The starting design is a helical minibinder of 84 residues, set against an Arc family DNA-binding protein from a Chloroflexota bacterium.

Target: MTIQAIRLNLPDNLLRRLTETAEATQQSVDDVLLQTIRAGLPPNLERVPQRFHADLRWLNRLDDDTLRRVAASELDADKTVEYETLLEQNQRAQLTGDQNVRLNVLREEADLMMFRRAYAFALLKWRGNPNSESVVP

Starting design: MSQEELFKKLVDAWDKYYKTGDPNYIEEVKKLADELISEGLGESIKEYFGINTKFKSSYDLFAYIFIQYDDDFDYDDIKKILNR

Structure prediction before any mutation:
């Protein structure tokens, strides 16, 4: 982990709010500040496999109603059963070569769907689903 | 194994998965996530991050955490979660 330093000139009232929050939660002012900054930044994909990034970045363009549908999406029920069956067989070392290829395809689809759900939730939180929500492209 | 050690192992397995693409780390992540949830840590994690969303699996929960709160968990963050 690389740590960089910056200097901020804070309005007195903002510094007071940070200090009061830190005292009330038994945290340092730095911790409260970092938590606040993290909450205000858009989600990023640093800890998501790079092969999924293009699909997930496309979600940035979706409105909140469509993101809610993505957040509720699931892998097809038939594919889910097939995936679980192949995983069980793989643990027993019972896969054919063709079944192993199929397992990998299904694994990628399931992981992408899971990441799509998670990223959609993160986008909705970052947009702040606030009372002042506006239509964004 | 302690909850702290389990949590650290989950972070390590996740890092290996996203860096290498090796699917064996996915199975380790899922196992560790399920174990942490079975230890009751899921509610502490949700309280710490202010999460009120129902996730379909423990795997979904941790994916969301790493996407939304993508900074490395340091030792202090894990301790704070465990002490709630």
């Amino acid at each position: 982990m690389t740590i960089q330093a910056i200097r901020l000139n804070l309005p007195d009232n903002l510094l007071r709010r940070l200090t009061e929050t830190a005292e009330a939660t038994q945290q340092s002012v730095d911790d409260v500040l970092l938590q606040t900054i993290r909450a205000g930044l858009p989600p990023n994909l640093e800890r998501v496999p790079q092969r999924f990034h293009a699909d997930l970045r496309w979600l940035n363009r979706l409105d909140d109603d469509t993101l809610r549908r993505v957040a509720a999406s699931e892998l097809d029920a038939d594919k889910t059963v097939e995936y679980e069956t192949l995983l069980e067989q793989n643990q027993r070392a019972q896969l054919t070569g063709d079944q192993n290829v199929r397992l990998n395809v299904l694994r990628e689809e399931a992981d992408l769907m899971m990441f799509r759900r998670a990223y959609a939730f993160a986008l909705l939180k970052w947009r702040g689903n606030p009372n002042s929500e506006s239509v964004v492209p | 194994m302690s909850q702290e050690e389990l949590f650290k192992k989950l972070v390590d397995a996740w890092d290996k998965y996203y860096k290498t693409g090796d699917p064996n780390y996915i199975e380790e992540v899922k196992k560790l996530a399920d174990e942490l949830i079975s230890e009751g840590l899921g509610e502490s994690i949700k309280e710490y991050f202010g999460i009120n969303t129902k996730f379909k699996s423990s795997y979904d929960l941790f994916a969301y955490i790493f996407i939304q709160y993508d900074d490395d968990f340091d030792y202090d963050d894990i301790k704070k979660i465990l002490n709630r």

The binder's first helix lies against the target loop around R47 and P49, while its second touches target R107. Its fourth helix and the preceding loop cover the target helix running from D111 to K125. Nothing here is measured: all structures and binding effects are computational predictions.

## Trial 1: Positions 53 and 66

Binder T53 rests on target F121, and binder F66 on target R47. What does T53S + F66Y do?

Prediction: Affinity is essentially unchanged. Both new residues keep the same partners, so losing a methyl and adding a hydroxyl seem tolerable together. The starting design remains the parent sequence.

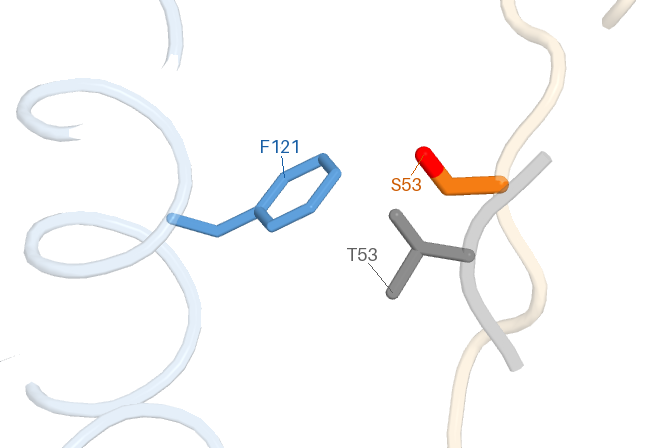
T53S beside target F121, with the old side chain gray, the new one orange and target residues blue. Throughout, dashed lines are the polar contacts of just the one model drawn; only those that persist from model to model count as bonds in the text.

## Trial 2: Positions 18 and 26

Y18, in the binder's first helix, touches target R47 and P49; I26, in its second, touches target R107. How does Y18L + I26F fare?

Prediction: The pair is expected to help, and joins the parent sequence. L18 adds target V48 to its contacts, while F26 lies on target D111, M114 and F115. Broader nonpolar packing probably explains the gain, though either change could be responsible.

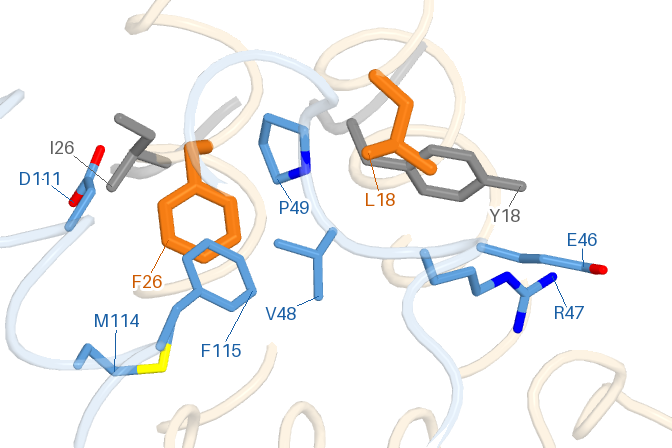
Y18L + I26F with target R47, V48, P49, D111, M114 and F115.

## Trial 3: Positions 11 and 18

Binder V11 grazes target R47, and binder L18 covers target R47, V48 and P49. What follows from V11L + L18R?

Prediction: Predicted affinity decreases. L11 stays peripheral, R18 keeps only target R47, and binder D15 loses its salt bridge to that residue. Placing one arginine beside another probably costs both packing and electrostatic attraction.

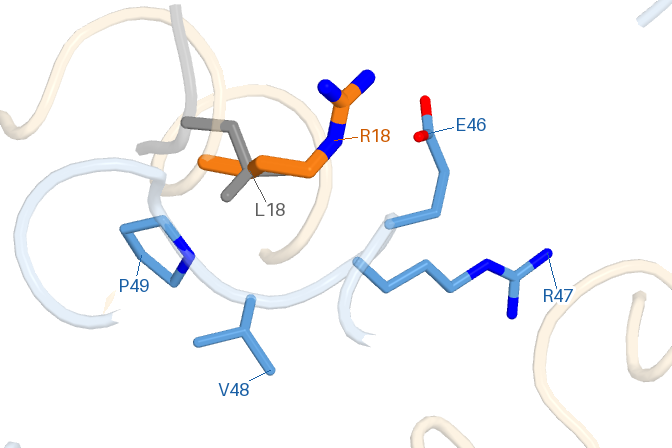
L18R beside target R47, V48 and P49.

## Trial 4: Positions 56 and 64

The binder's loop residue K56 forms a salt bridge with target E74 and touches target A72 and R117. Y64, in the fourth helix, lies on target F121 and A122. What about K56A + Y64E?

Prediction: The calculation strongly disfavors it. No reliable pose emerges, so new contacts cannot be described. Removing a salt bridge while putting charge on a nonpolar patch is a plausible cause.

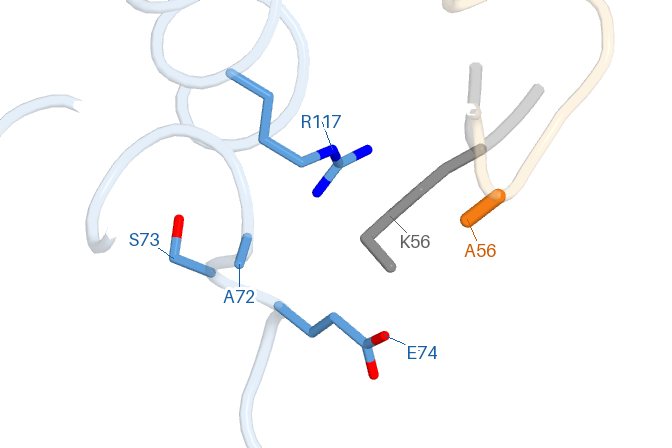
K56A with target A72, E74 and R117.

## Trial 5: Positions 53 and 60

Binder T53 touches target F121. D60, in the fourth helix, contacts target M114 and pairs with target R117. How does T53I + D60E compare?

Prediction: Predicted affinity increases, and both changes enter the parent sequence. I53 offers target F121 a more hydrophobic partner. E60 keeps the old contacts and also packs along target R117, presumably through its extra methylene. Their separate contributions are unknown.

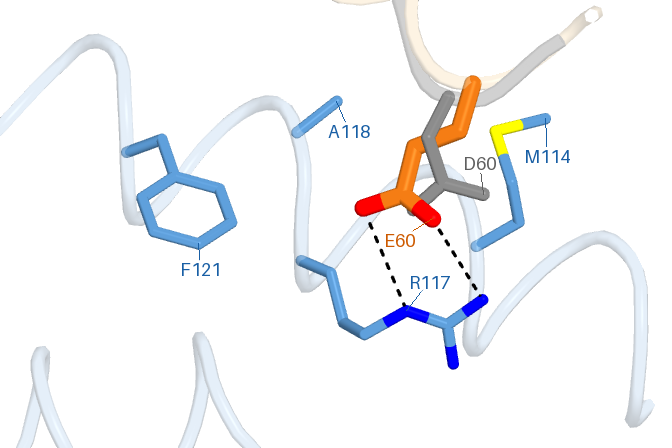
D60E with target M114, R117, A118 and F121.

## Trial 6: Positions 15 and 64

Binder D15 pairs with target R47, and binder Y64 now covers target A118, F121 and A122. What happens with D15E + Y64K?

Prediction: These changes are expected to hurt substantially. E15 loses the salt bridge despite keeping its charge, K64 misses target A122, and binder F26 leaves target M114 and F115. Lysine may be a poor replacement for a ring on this nonpolar surface.

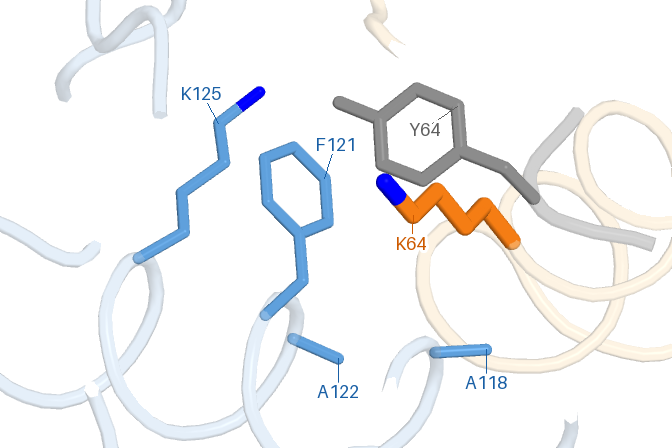
Y64K with target A118, F121 and A122.

## Trial 7: Positions 11 and 68

Binder V11 sits at the edge of target R47, while binder Q68 meets target A122 and K125. What comes of V11D + Q68Y?

Prediction: The calculation has no real preference, and the parent sequence stays. D11 forms a salt bridge with target R47, and Y68 additionally reaches target W126. Binder Y64 loses target A118, but the contacts do not clearly explain why the additions bring no gain.

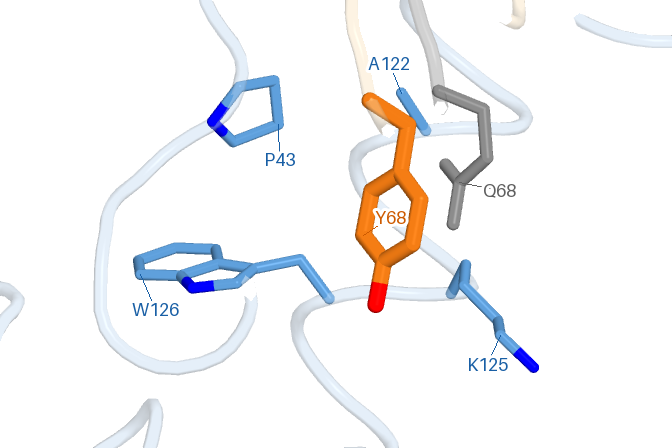
Q68Y with target A122, K125 and W126.

## Trial 8: Positions 64 and 71

Binder Y64 spans target A118, F121 and A122, whereas the loop residue D71 only brushes target M1. How does Y64V + D71I do?

Prediction: Predicted affinity decreases sharply. I71 makes a backbone hydrogen bond to target R47, but V64 loses target A122. Valine is probably too short for this patch, and its branching also suits helices poorly.

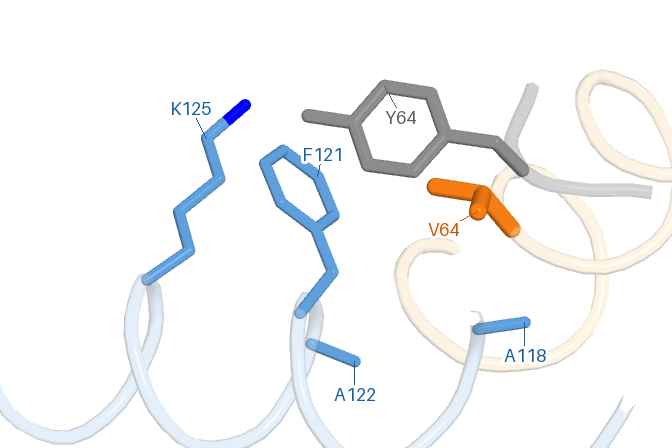
Y64V with target A118, F121 and A122.

## Trial 9: Positions 15 and 55

Binder D15 holds its salt bridge to target R47, and binder F55 lightly touches target F121. What is the effect of D15R + F55L?

Prediction: The pair is heavily disfavored by the calculation. R15 puts a positive charge near target R47, and L55 has no stable contact. Turning attraction into repulsion is the likeliest explanation, though L55 may contribute.

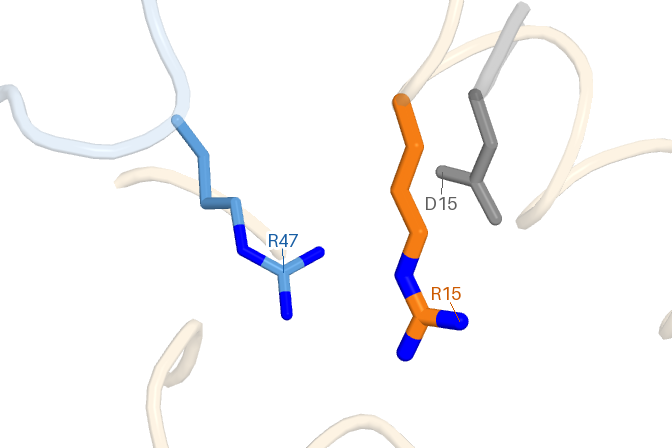
D15R beside target R47.

## Trial 10: Positions 14 and 60

Binder W14 hydrogen-bonds to the backbone of target R47 and packs against that residue and target F115. Binder E60 lies on target M114 and R117, pairing with the latter. What does W14Q + E60D bring?

Prediction: It is expected to hurt. Q14 keeps the hydrogen bond and D60 the salt bridge, yet both lose their packing. The polar links alone appear insufficient.

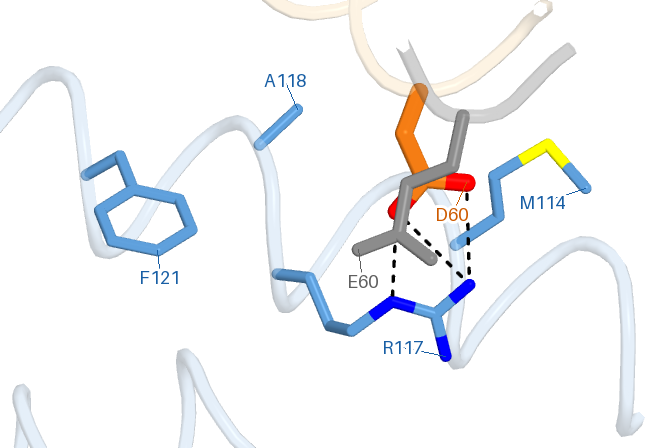
E60D with target M114 and R117.

## Trial 11: Positions 60 and 64

Binder E60 and Y64 together cover target M114, R117, A118, F121 and A122. How does E60D + Y64M turn out?

Prediction: The decrease in predicted affinity is large. D60 retains the salt bridge but stops packing on target R117, and M64 misses target A122. The drop exceeds that of trial 10, which shares E60D, hinting that a flexible hydrophobic chain cannot replace the ring.

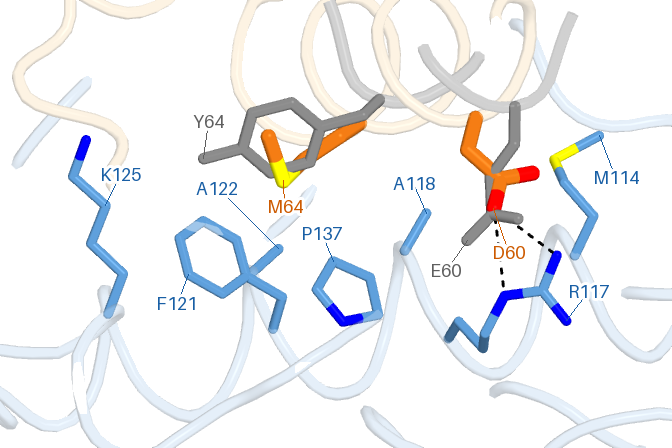
E60D + Y64M with target M114, R117, A118, F121 and A122.

## Trial 12: Positions 18 and 66

Binder L18 sits on target R47, V48 and P49, with binder F66 also against target R47. What about L18Y + F66I?

Prediction: The calculation disfavors this pair. Both new residues touch only target R47. As in trials 2 and 3, leucine seems the better fit to the target loop, although losing the ring at 66 may also matter.

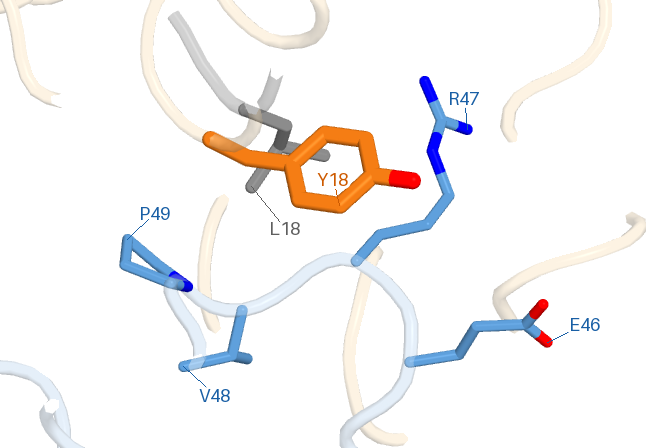
L18Y with target R47, V48 and P49.

## Trial 13: Positions 60 and 63

Binder E60 pairs with target R117, and nearby A63 faces target M114 and F115. What follows from E60F + A63Y?

Prediction: It is expected to hurt badly. F60 packs on target M114, R117 and A118 without a salt bridge, while Y63 keeps alanine's partners. Binder K56, Y64 and Q68 each lose a contact, suggesting that the added bulk disturbs how the helix sits.

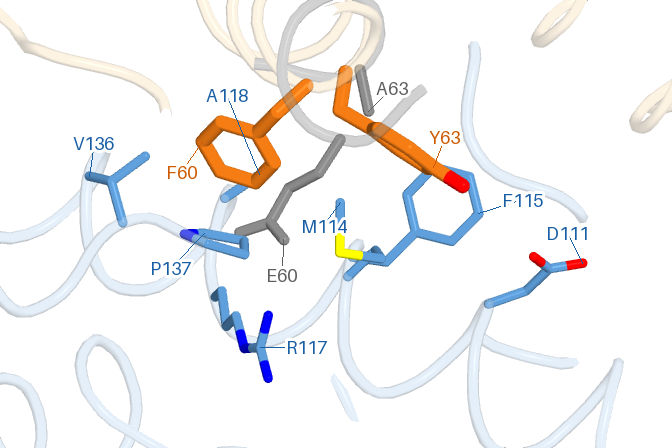
E60F + A63Y with target M114, F115, R117 and A118.

## Trial 14: Positions 56 and 64

Binder K56 pairs with target E74 and leans on target R117; binder Y64 covers target A118, F121 and A122. How does K56Q + Y64F compare?

Prediction: Predicted affinity holds about level, leaving the parent sequence in place. Q56 hydrogen-bonds to target R117 and the backbone of target S73, perhaps compensating for the salt bridge. F64 keeps target F121 and A122, suggesting that the ring matters more than the hydroxyl.

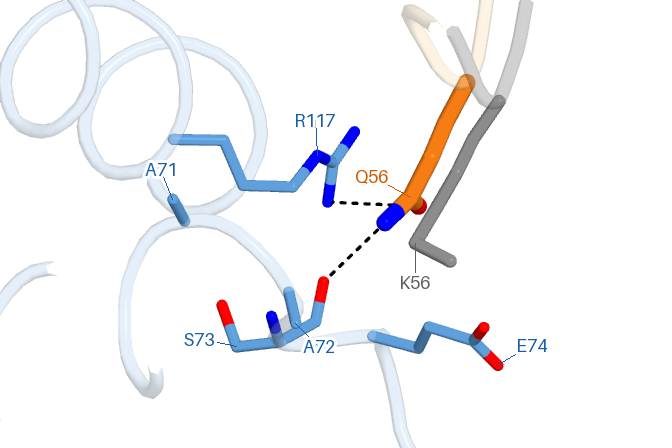
K56Q with target S73, E74 and R117.

## Trial 15: Positions 53 and 60

Binder I53 packs against target F121, and binder E60 against target M114 and R117. What happens with I53D + E60L?

Prediction: Predicted affinity decreases steeply. D53 makes no lasting contact, L60 merely skims target F121, and binder K56 loses target E74 and R117. This region seems to detach when its nonpolar and acidic positions trade character.

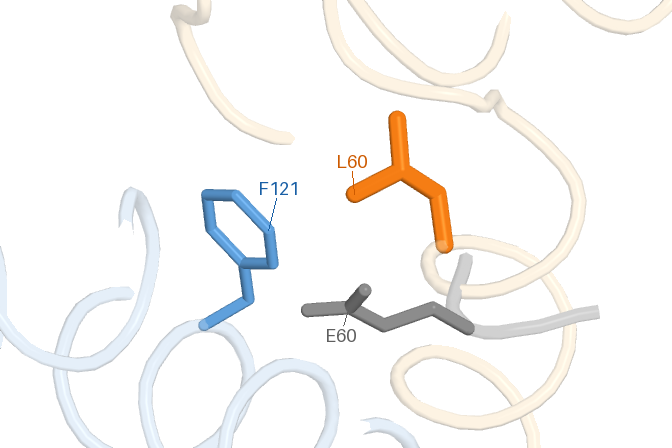
E60L near target F121, with the old binder laid onto the new pose.

## Trial 16: Positions 63 and 70

Binder A63 faces target M114 and F115, while the loop residue D70 hardly reaches target N44. What does A63W + D70T do?

Prediction: The calculation strongly disfavors it and finds no trustworthy pose. Any explanation is tentative, but trial 13 also suggests little room for a ring at 63.

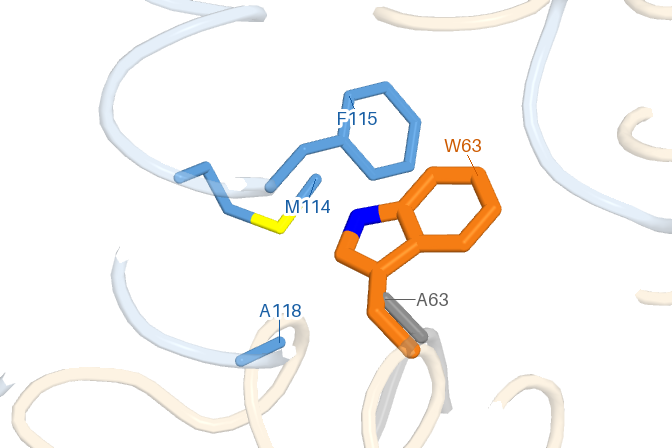
A63W with target M114, F115 and A118.

## Trial 17: Positions 60 and 70

Binder E60 touches target M114 and pairs with target R117; binder D70 grazes target N44. How does E60M + D70H fare?

Prediction: The pair is expected to hurt. H70 only brushes target R38, while M60 extends its packing to target A118 and F121. That apparently cannot repay the lost salt bridge, especially with binder K56 now close to the like charge of target R117.

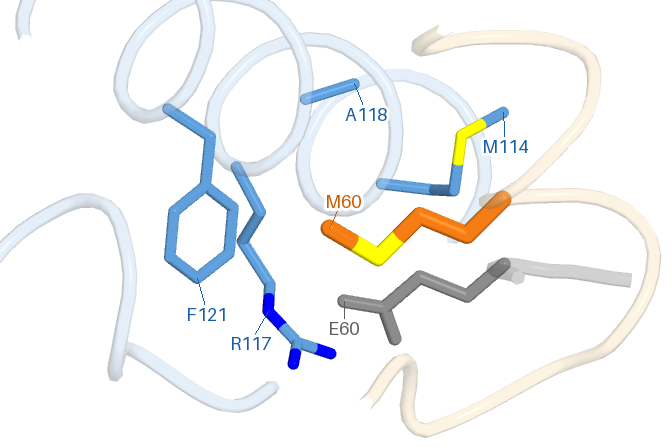
E60M with target M114, R117, A118 and F121.

## Trial 18: Positions 67 and 69

Binder I67 nestles against target V48, A118 and Y119, with a backbone hydrogen bond to target N44. Binder Y69 scarcely touches target K125. What comes of I67L + Y69I?

Prediction: The effect on predicted affinity is negligible, so neither change is kept. L67 trades target V48 for P43 and A122, and I69 adds a backbone hydrogen bond to target N44. The site seems to accept either branched side chain at 67.

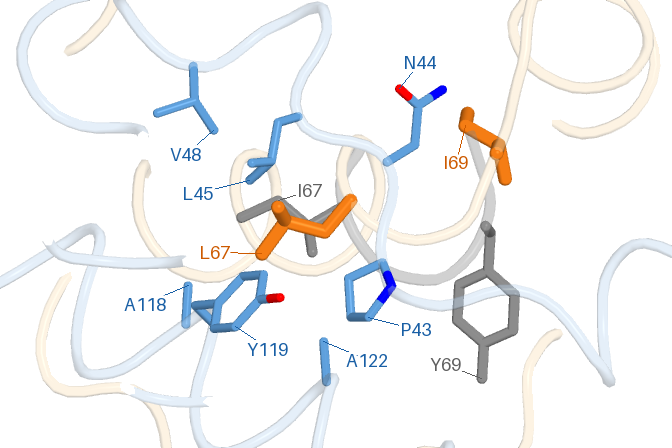
I67L + Y69I with target P43, N44, V48, A118, Y119 and A122.

## What the target wants

The best design comes from trial 5 and carries Y18L + I26F + T53I + D60E. The calculation favors it over the start and models its interface confidently.

Final design: MSQEELFKKLVDAWDKYLKTGDPNYFEEVKKLADELISEGLGESIKEYFGINIKFKSSYELFAYIFIQYDDDFDYDDIKKILNR

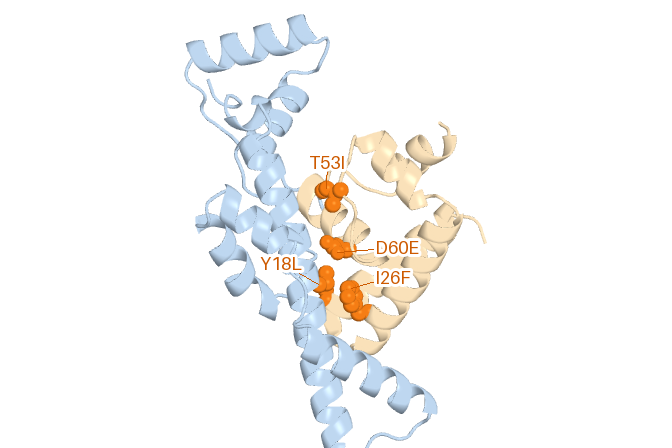
The final complex, with the target pale blue, the binder pale orange and side chains that differ from the start as orange spheres.

Because changes come in pairs, individual preferences remain inferences. Along the target helix, the predictions favor an aromatic ring at binder position 64 over target F121 and A122, a small residue at 63, and isoleucine or leucine at 67. Binder F26 covers target M114 and F115, with I53 on target F121. Glutamate at 60 gives target R117 both charge and packing, while 56 accepts lysine or glutamine.

Around the target's R47 loop, the predictions favor tryptophan at binder position 14, aspartate at 15 and leucine at 18. They argue against arginine beside target R47, bulky rings at 63, non-aromatic residues at 64, and hydrophobic replacements for E60.